Researcher: The site on this archaeal UPF0147 family protein is mostly helical, and it mixes tryptophan, valine and methionine with acidic side chains. How does a nanobody cover the greasy parts while accommodating the charges beside them?

The target sequence is: MTMQDQRIQSIIESMQEIANDSTVPRNVKEKLQLIVKVLQNEAEDILLRKDKALSELDEIAEDTNLQAYTRTQIWNMVSVLEMI

The starting nanobody is: EVQLLESGGGEVQPGGSLRLSCAASGFTFSKSLLSWYRQAPGKQREWVSTIEYGGNKHYAESVKGRFTISRDNAKNTLYLQMSSLRAEDTAVYYCAAPVLNSLSPEIQPEDFTQYWGQGTLVTVKP

Here is the predicted structure of the unmutated complex.
Amino acid sequence: MTMQDQRIQSIIESMQEIANDSTVPRNVKEKLQLIVKVLQNEAEDILLRKDKALSELDEIAEDTNLQAYTRTQIWNMVSVLEMI
Amino acid sequence: EVQLLESGGGEVQPGGSLRLSCAASGFTFSKSLLSWYRQAPGKQREWVSTIEYGGNKHYAESVKGRFTISRDNAKNTLYLQMSSLRAEDTAVYYCAAPVLNSLSPEIQPEDFTQYWGQGTLVTVKP
């Protein structure tokens, strides 16, 4: 498993943890699940998967209804993804 | 030893402007996501703005159009240019950076430590 594969898998796991949090709005949970599918699509180039995922995370991170700890976790995911 | 040191706070009249600075050391500034947060008396700390390593900039709705985040990688300095200041902007402002403290190849978002500066006080007079 490559370093990039390990980072993608850790981001997916973090998104799934947030999606199971009852305090997270349903629309955010649904967006996170879609991002997971984008990242898992091995038929697509990794840089394109990265760009699509970043675009969606940026939109989520600007949501005014997020709890502070959730927003911080979204920014941490962006930080890991930017390192790919 | 990660260090973040804010400066530039002070008292200002409504409609005024201030520029905050955050001097950073102890991590790779040029490859880091950087944020501003603020905390008004009696309130929870709230997110203000973020600038990504790739250059994308983001703002809380309450400050959009009035605040501008920027970075100078040559000086390891993060900036927040504030304009059209209002009484509601009165707060202690903090710069923050998630810094990876693990060299493990299995990097998880939970491996980041959020570092904070000591804060700089901005007071917008009523």
């Amino acid at each position: 498993m490559t370093m990039q594969d390990q980072r993608i898998q850790s981001i997916i796991e973090s998104m799934q943890e947030i999606a199971n949090d009852s305090t997270v709005p349903r629309n955010v949970k649904e967006k996170l699940q879609l991002i997971v599918k984008v990242l898992q699509n091995e038929a697509e180039d990794i840089l394109l998967r990265k760009d699509k995922a970043l675009s969606e995370l940026d939109e989520i991170a600007e949501d005014t209804n997020l709890q502070a700890y959730t927003r911080t976790q979204i920014w941490n995911m962006v930080s890991v993804l930017e390192m790919i | 030893e990660v260090q973040l040191l804010e400066s530039g706070g002070g008292e200002v009249q409504p409609g005024g402007s201030l520029r905050l600075s955050c001097a950073a050391s102890g991590f790779t500034f040029s490859k880091s996501l950087l944020s501003w947060y603020r905390q008004a008396p009696g309130k929870q700390r709230e997110w203000v703005s973020t600038i990504e390593y790739g250059g994308n900039k983001h703002y809380a709705e309450s400050v959009k159009g009035r605040f501008t985040i920027s970075r100078d990688n040559a000086k390891n300095t993060l900036y927040l240019q504030m304009s059209s200041l209002r009484a509601e902007d009165t707060a202690v402002y903090y710069c923050a950076a998630p810094v990876l403290n693990s060299l493990s190849p299995e990097i998880q978002p939970e491996d980041f430590t959020q570092y904070w500066g000591q804060g700089t006080l901005v007071t917008v007079k009523p």

Modeller: We can compare each candidate with the template, meaning the best design so far. Every structure and every effect on binding here is a computed prediction, not a measurement. Swaps are always in the binder, and numbering is sequential along each chain, with no antibody scheme.

Researcher: Take histidine in place of Gln108 and serine in place of Phe112, both in CDR3. The glutamine touches target Ser10, and the phenylalanine covers target Ser79, Val80 and Met83.

Modeller: The pair is predicted to be strongly deleterious, and no reliable pose emerges. Stripping a ring from a hydrophobic patch is a plausible cause, though the swaps cannot be separated.

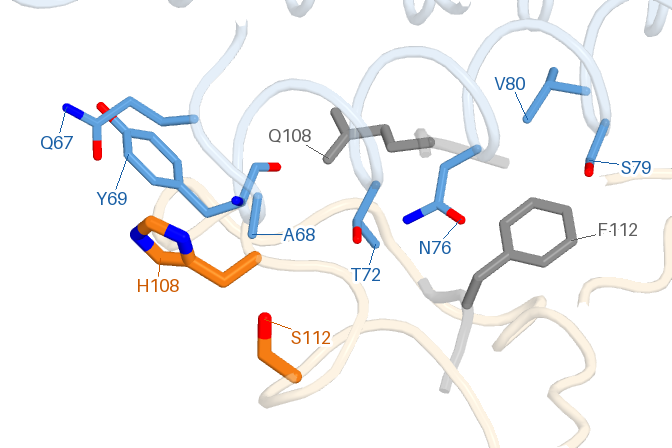
Serine in place of Phe112 and histidine in place of Gln108, overlaid on the template's pose near target Asn76, Ser79 and Val80, with old side chains gray, new ones orange and target residues blue. Throughout, dashed lines are the polar contacts of just the one model drawn; the description keeps to bonds found in a majority of the models.

Researcher: What about threonine in place of Glu52 in CDR2, with tyrosine in place of Pro98 in CDR3? The glutamate touches target Val78 and sits near target Asp58 and Glu82. The proline grazes target Asn76 and Ser79.

Modeller: That candidate is predicted to be beneficial and becomes the template. Thr52 hydrogen-bonds to target Glu82, and Tyr98 lies against target Thr72 and Trp75. Binder His58 and Gln114 gain hydrogen bonds to target Asp58 and Thr72, respectively. Relieved charge repulsion and added packing may both contribute.

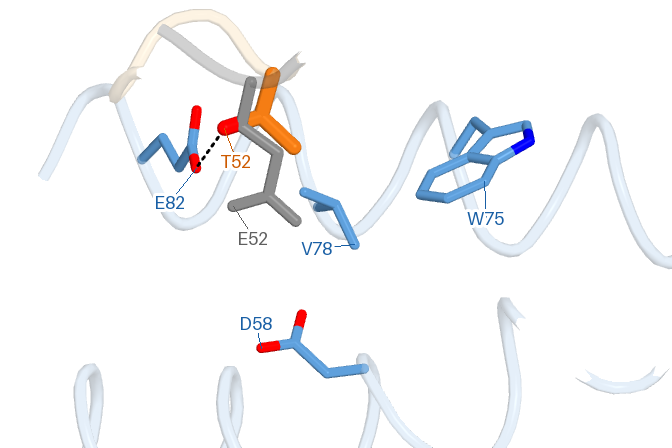
Threonine in place of Glu52, with target Asp58, Trp75, Val78 and Glu82.

Researcher: Binder Tyr53, in CDR2, rests on target Glu82 and Met83, with a backbone hydrogen bond to the former. Binder Phe112 now also touches target Asn76. Suppose we have glutamate in place of Tyr53 and tryptophan in place of Phe112?

Modeller: The prediction is strongly deleterious, with no dependable placement of the binder. The acid might repel target Glu82, or the larger ring might not fit.

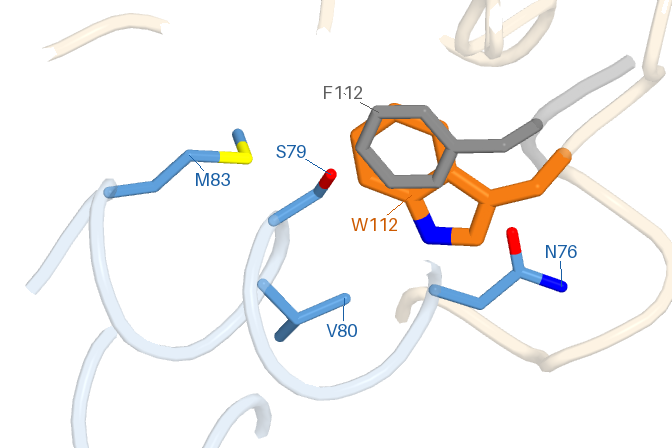
Tryptophan in place of Phe112, with target Asn76, Ser79, Val80 and Met83.

Researcher: And arginine in place of Lys57 in CDR2, with tyrosine in place of Pro105 in CDR3? The lysine brushes target Glu62, and the proline meets target Met3.

Modeller: Together they are predicted to be deleterious. The new residues keep those same contacts, which leaves the loss unexplained.

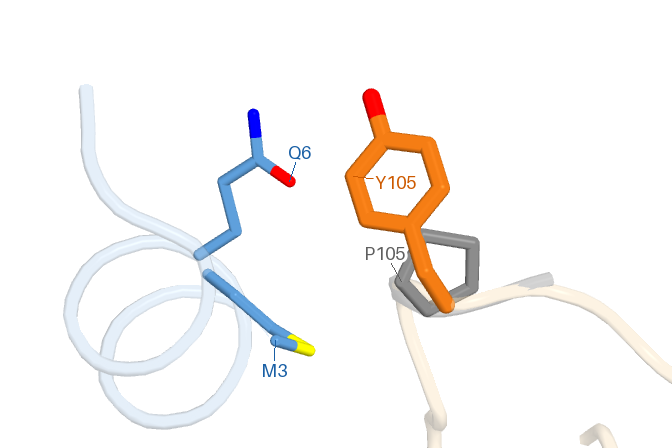
Tyrosine in place of Pro105, with target Met3 and Gln6.

Researcher: In CDR1, Leu33 sits against target Trp75 and Val78. What does methionine in place of Leu33 do?

Modeller: It is predicted to be deleterious. Met33 keeps target Trp75 but loses Val78, and binder Tyr53 comes off target Met83. Leucine's branched shape probably fills this spot better.

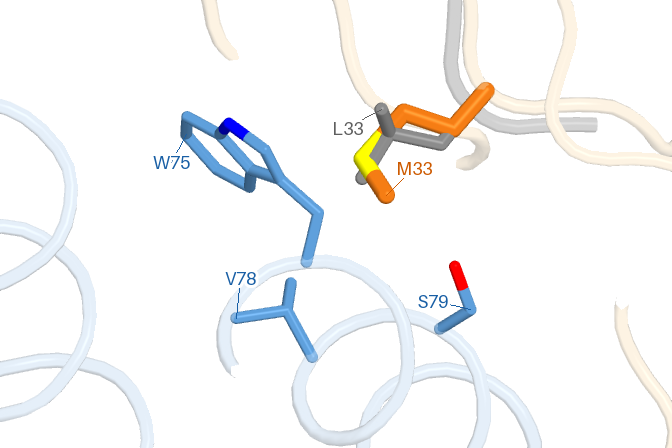
Methionine in place of Leu33, with target Trp75, Val78 and Ser79.

Researcher: What of alanine in place of Lys57, which only just reaches target Glu62?

Modeller: A deleterious effect is predicted. The marginal contact persists, and binder Tyr53 even gains a hydrogen bond to the backbone of target Glu82, so the contacts do not account for it.

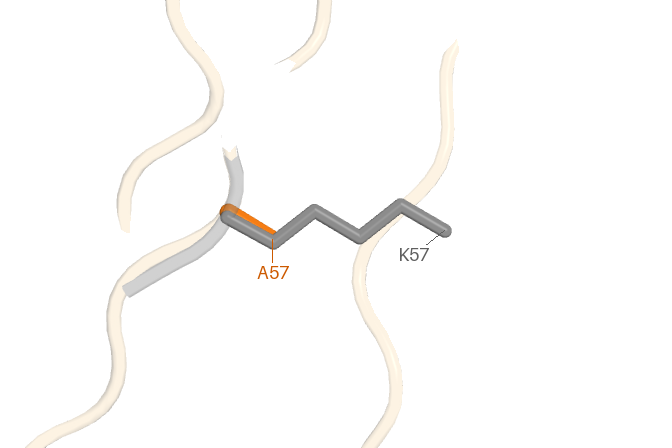
Alanine in place of Lys57, with no target residue near enough to draw.

Researcher: Consider tyrosine in place of Leu33 with serine in place of Thr50, in CDR2. Both old residues touch target Trp75, and the leucine also meets Val78.

Modeller: This is predicted to be strongly deleterious, and it yields no trustworthy pose. Tyrosine may crowd the target's tryptophan, while serine gives up a methyl group that may help the packing.

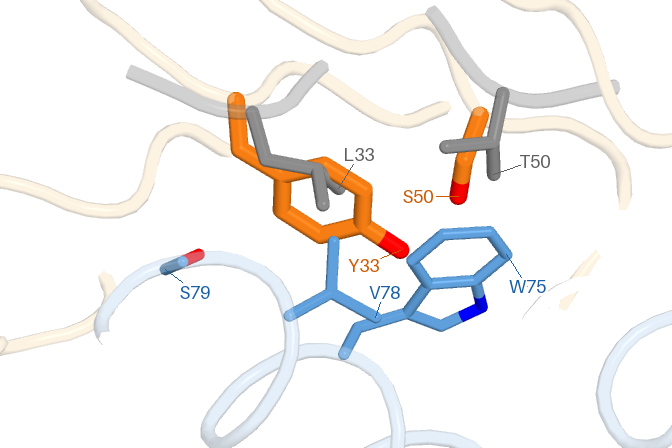
Tyrosine in place of Leu33 and serine in place of Thr50, with target Trp75, Val78 and Ser79.

Researcher: How about alanine in place of Pro105, on target Met3, and leucine in place of Phe112, on the patch around target Val80?

Modeller: The combination comes out as strongly deleterious in the prediction, with the binding mode unresolved. Leucine is still hydrophobic, so the patch may need a flat ring, but losing proline's rigidity could also matter.

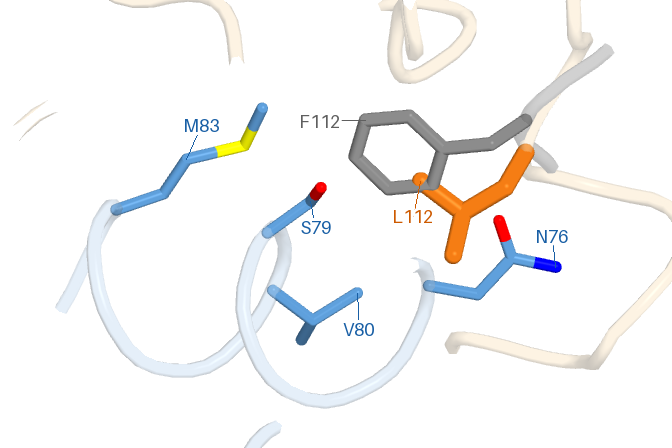
Leucine in place of Phe112, with target Asn76, Ser79, Val80 and Met83.

Researcher: Then isoleucine in place of Leu33, with valine in place of Glu106 in CDR3? The leucine contacts target Trp75 and Val78, and the glutamate touches and hydrogen-bonds to target Gln6.

Modeller: These are predicted to be strongly deleterious, and no convincing complex forms. Valine cannot make that side-chain bond, and isoleucine branches nearer the backbone than leucine. Either might be responsible.

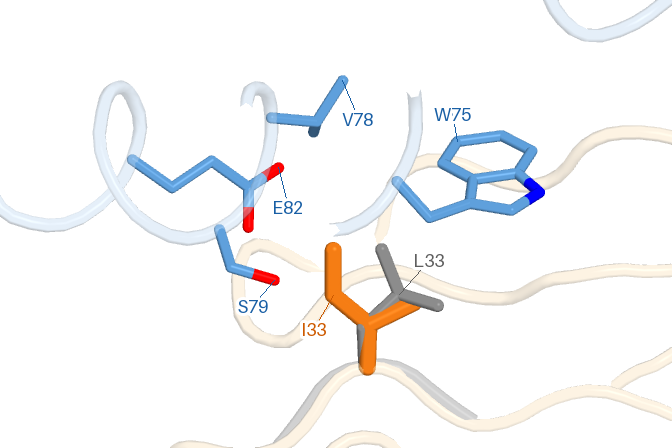
Isoleucine in place of Leu33, with target Trp75, Val78, Ser79 and Glu82.

Researcher: What happens with tyrosine in place of Thr50, against target Trp75, and lysine in place of Tyr53, against target Glu82 and Met83?

Modeller: The predicted effect is strongly deleterious. The pose is too uncertain to read contacts from, though a bulky ring at binder position 50 could collide with the target's tryptophan.

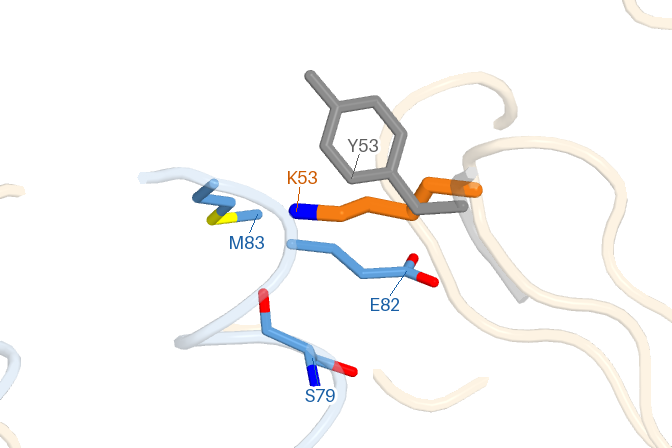
Lysine in place of Tyr53, overlaid on the template's pose, with target Ser79, Glu82 and Met83.

Researcher: And serine in place of Gln108, which leans on target Ser10?

Modeller: That swap is predicted to be strongly beneficial and joins the template. Ser108 only skims target Ser10 and Val80. Its neighbor Ile107 leaves target Met83 but gains backbone hydrogen bonds to target Gln6 and Ser10, and binder Pro109 gains contact with target Ser14. The smaller side chain seems to let the loop settle against the helix.

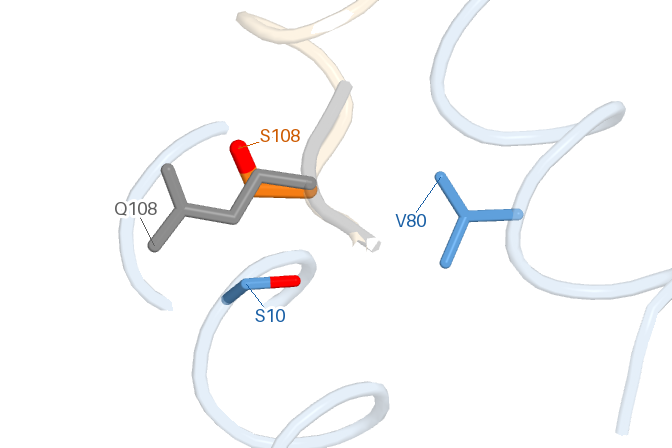
Serine in place of Gln108, with target Ser10 and Val80.

Researcher: Take lysine in place of Tyr53, now with serine in place of Glu106. The tyrosine lies on target Glu82 and Met83, the glutamate on target Gln6.

Modeller: This candidate is predicted to be deleterious. Lys53 keeps only the backbone bond to target Glu82, and Ser106 hardly reaches target Gln6. Binder Ile107 regains target Met83 but loses its backbone bond to Gln6. A looser CDR3 may be the cost, though neither swap is isolated.

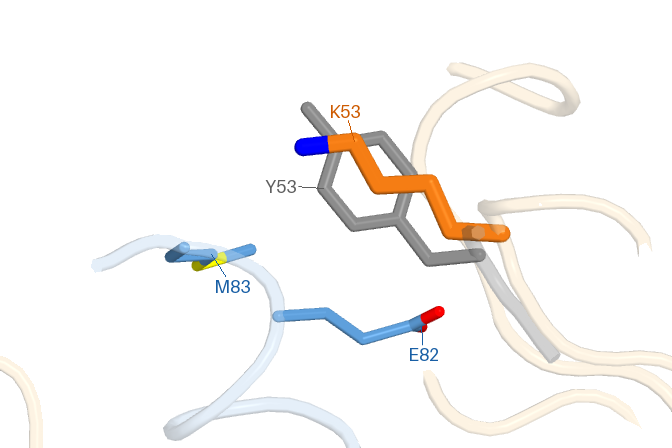
Lysine in place of Tyr53, with target Glu82 and Met83.

Researcher: What about leucine in place of Ile107 and isoleucine in place of Pro109? Besides its backbone bonds, Ile107 touches target Val80. Pro109 nestles among target Ser10, Ile11, Ser14, Asn76, Met77 and Val80, with a backbone bond to Asn76.

Modeller: They are predicted to be strongly deleterious. Leu107 touches target Arg7, Val80 and Met83 and keeps the bond to Ser10, but not to Gln6. Ile109 picks up target Gln73 while losing Ser10, Ile11, Val80 and the bond to Asn76. The loop probably fits less well between the helices.

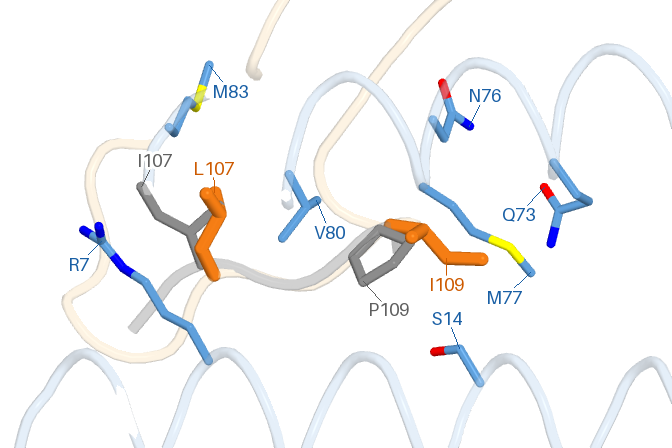
Isoleucine in place of Pro109 and leucine in place of Ile107, with target Arg7, Ser14, Asn76, Met77 and Val80.

Researcher: How does alanine in place of Glu106, beside target Gln6, fare alone?

Modeller: Strongly deleterious is the prediction. Ala106 still touches target Gln6, but binder Ile107 loses its backbone bonds to target Gln6 and Ser10. That suggests the glutamate helps hold the neighboring backbone in position.

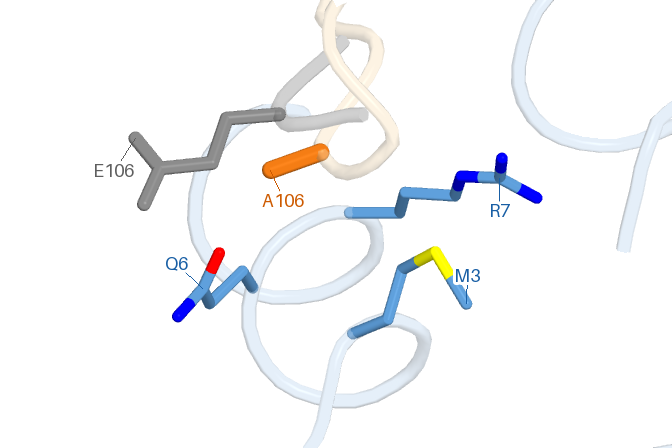
Alanine in place of Glu106, with target Met3, Gln6 and Arg7.

Researcher: And alanine in place of Tyr53, which covers target Glu82 and Met83?

Modeller: It is predicted to be beneficial, so the template takes it. Ala53 retains the backbone bond to target Glu82, and binder Ile107 now meets target Met83, although binder Pro105 loses a backbone bond to target Arg7. The ring appears dispensable, and removing it may make room for CDR3.

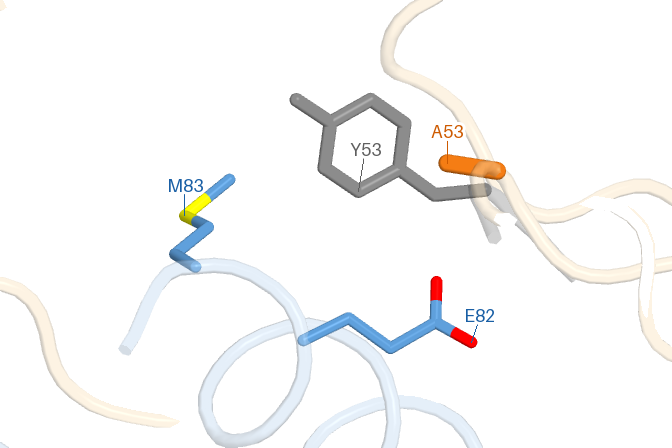
Alanine in place of Tyr53, with target Glu82 and Met83.

Researcher: Binder Tyr98 rests on target Thr72 and Trp75. What about aspartate in place of Tyr98?

Modeller: The swap is predicted to be deleterious. Asp98 makes only glancing contact with target Thr72, Trp75 and Asn76. Binder Thr50 gains a hydrogen bond to target Trp75, but binder Leu33 loses target Val78, and binder Ala53 loses its bond to target Glu82. A short acid is probably poor cover for this surface.

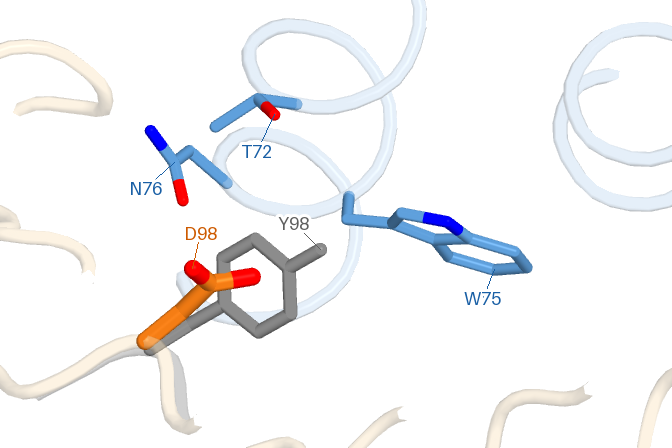
Aspartate in place of Tyr98, with target Thr72, Trp75 and Asn76.

Researcher: Consider tyrosine in place of Ile107 and histidine in place of Phe112. Both old residues touch target Met83, with the isoleucine also bonded to target Gln6 and Ser10, and the phenylalanine over target Asn76, Ser79 and Val80.

Modeller: A strongly deleterious result is predicted. The binder adopts a different pose, where Tyr107 meets target Glu30 and His112 has no consistent partner. Disturbing both hydrophobic contacts may undo the original fit.

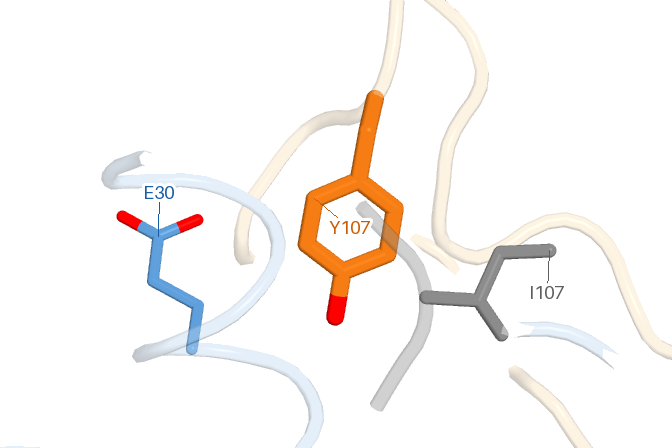
Tyrosine in place of Ile107, with target Glu30 and the template overlaid on the candidate's pose.

Researcher: What of asparagine in place of Gly54 in CDR2, with arginine in place of Glu110 in CDR3? The glycine's backbone bonds to target Glu82, and the glutamate lies near target Glu17.

Modeller: The pair is predicted to be beneficial and is carried forward. Asn54 keeps the backbone bond and adds packing against target Glu82, to which binder Asn56 now hydrogen-bonds. Arg110 forms a salt bridge with target Glu17. Turning repulsion into attraction plausibly helps, but the credit cannot be divided.

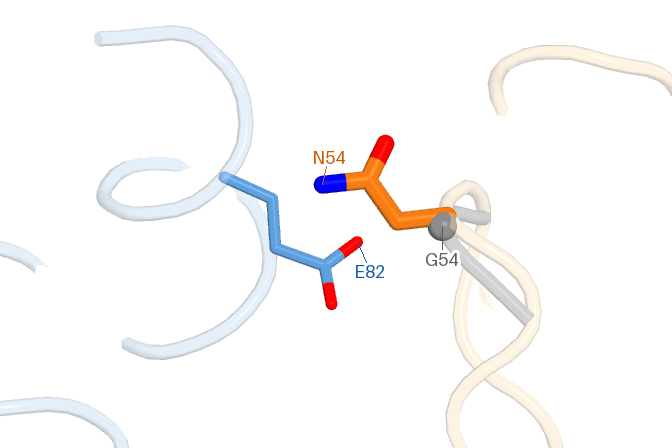
Asparagine in place of Gly54, with target Glu82.

Researcher: Which design ranks best overall?

Modeller: The one carrying Thr52, Ala53, Asn54, Tyr98, Ser108 and Arg110. Together these swaps are predicted to be strongly beneficial relative to the start, and the interface is modelled with confidence.

Its sequence is: EVQLLESGGGEVQPGGSLRLSCAASGFTFSKSLLSWYRQAPGKQREWVSTITANGNKHYAESVKGRFTISRDNAKNTLYLQMSSLRAEDTAVYYCAAYVLNSLSPEISPRDFTQYWGQGTLVTVKP

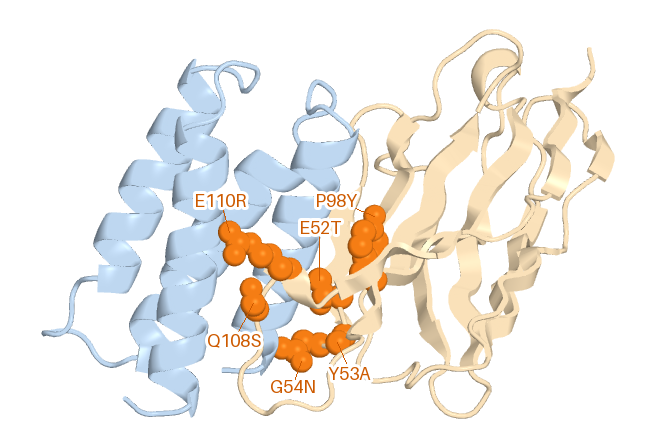
The whole final complex, with the target pale blue, the binder pale orange and side chains that differ from the start as orange spheres.

Researcher: So what does this target want from a binder?

Modeller: The predictions favor closely fitted packing in two areas. Target Trp75 is surrounded by binder Leu33, Trp47, Thr50, His58 and Tyr98, with leucine preferred at 33 and an aromatic ring at 98. Around target Val80 and Met83, they favor binder Ile107, Pro109 and Phe112, although that evidence comes from paired swaps. A small serine at binder position 108 and glutamate at 106 appear to support the loop's backbone bonds.

Near the acids, they favor small or neutral polar residues at binder positions 52 to 54 facing target Glu82, arginine at 110 facing target Glu17, and keeping binder Lys57. They argue against placing acid beside acid, adding bulk at binder positions 33 and 50, or treating hydrophobic side chains as interchangeable.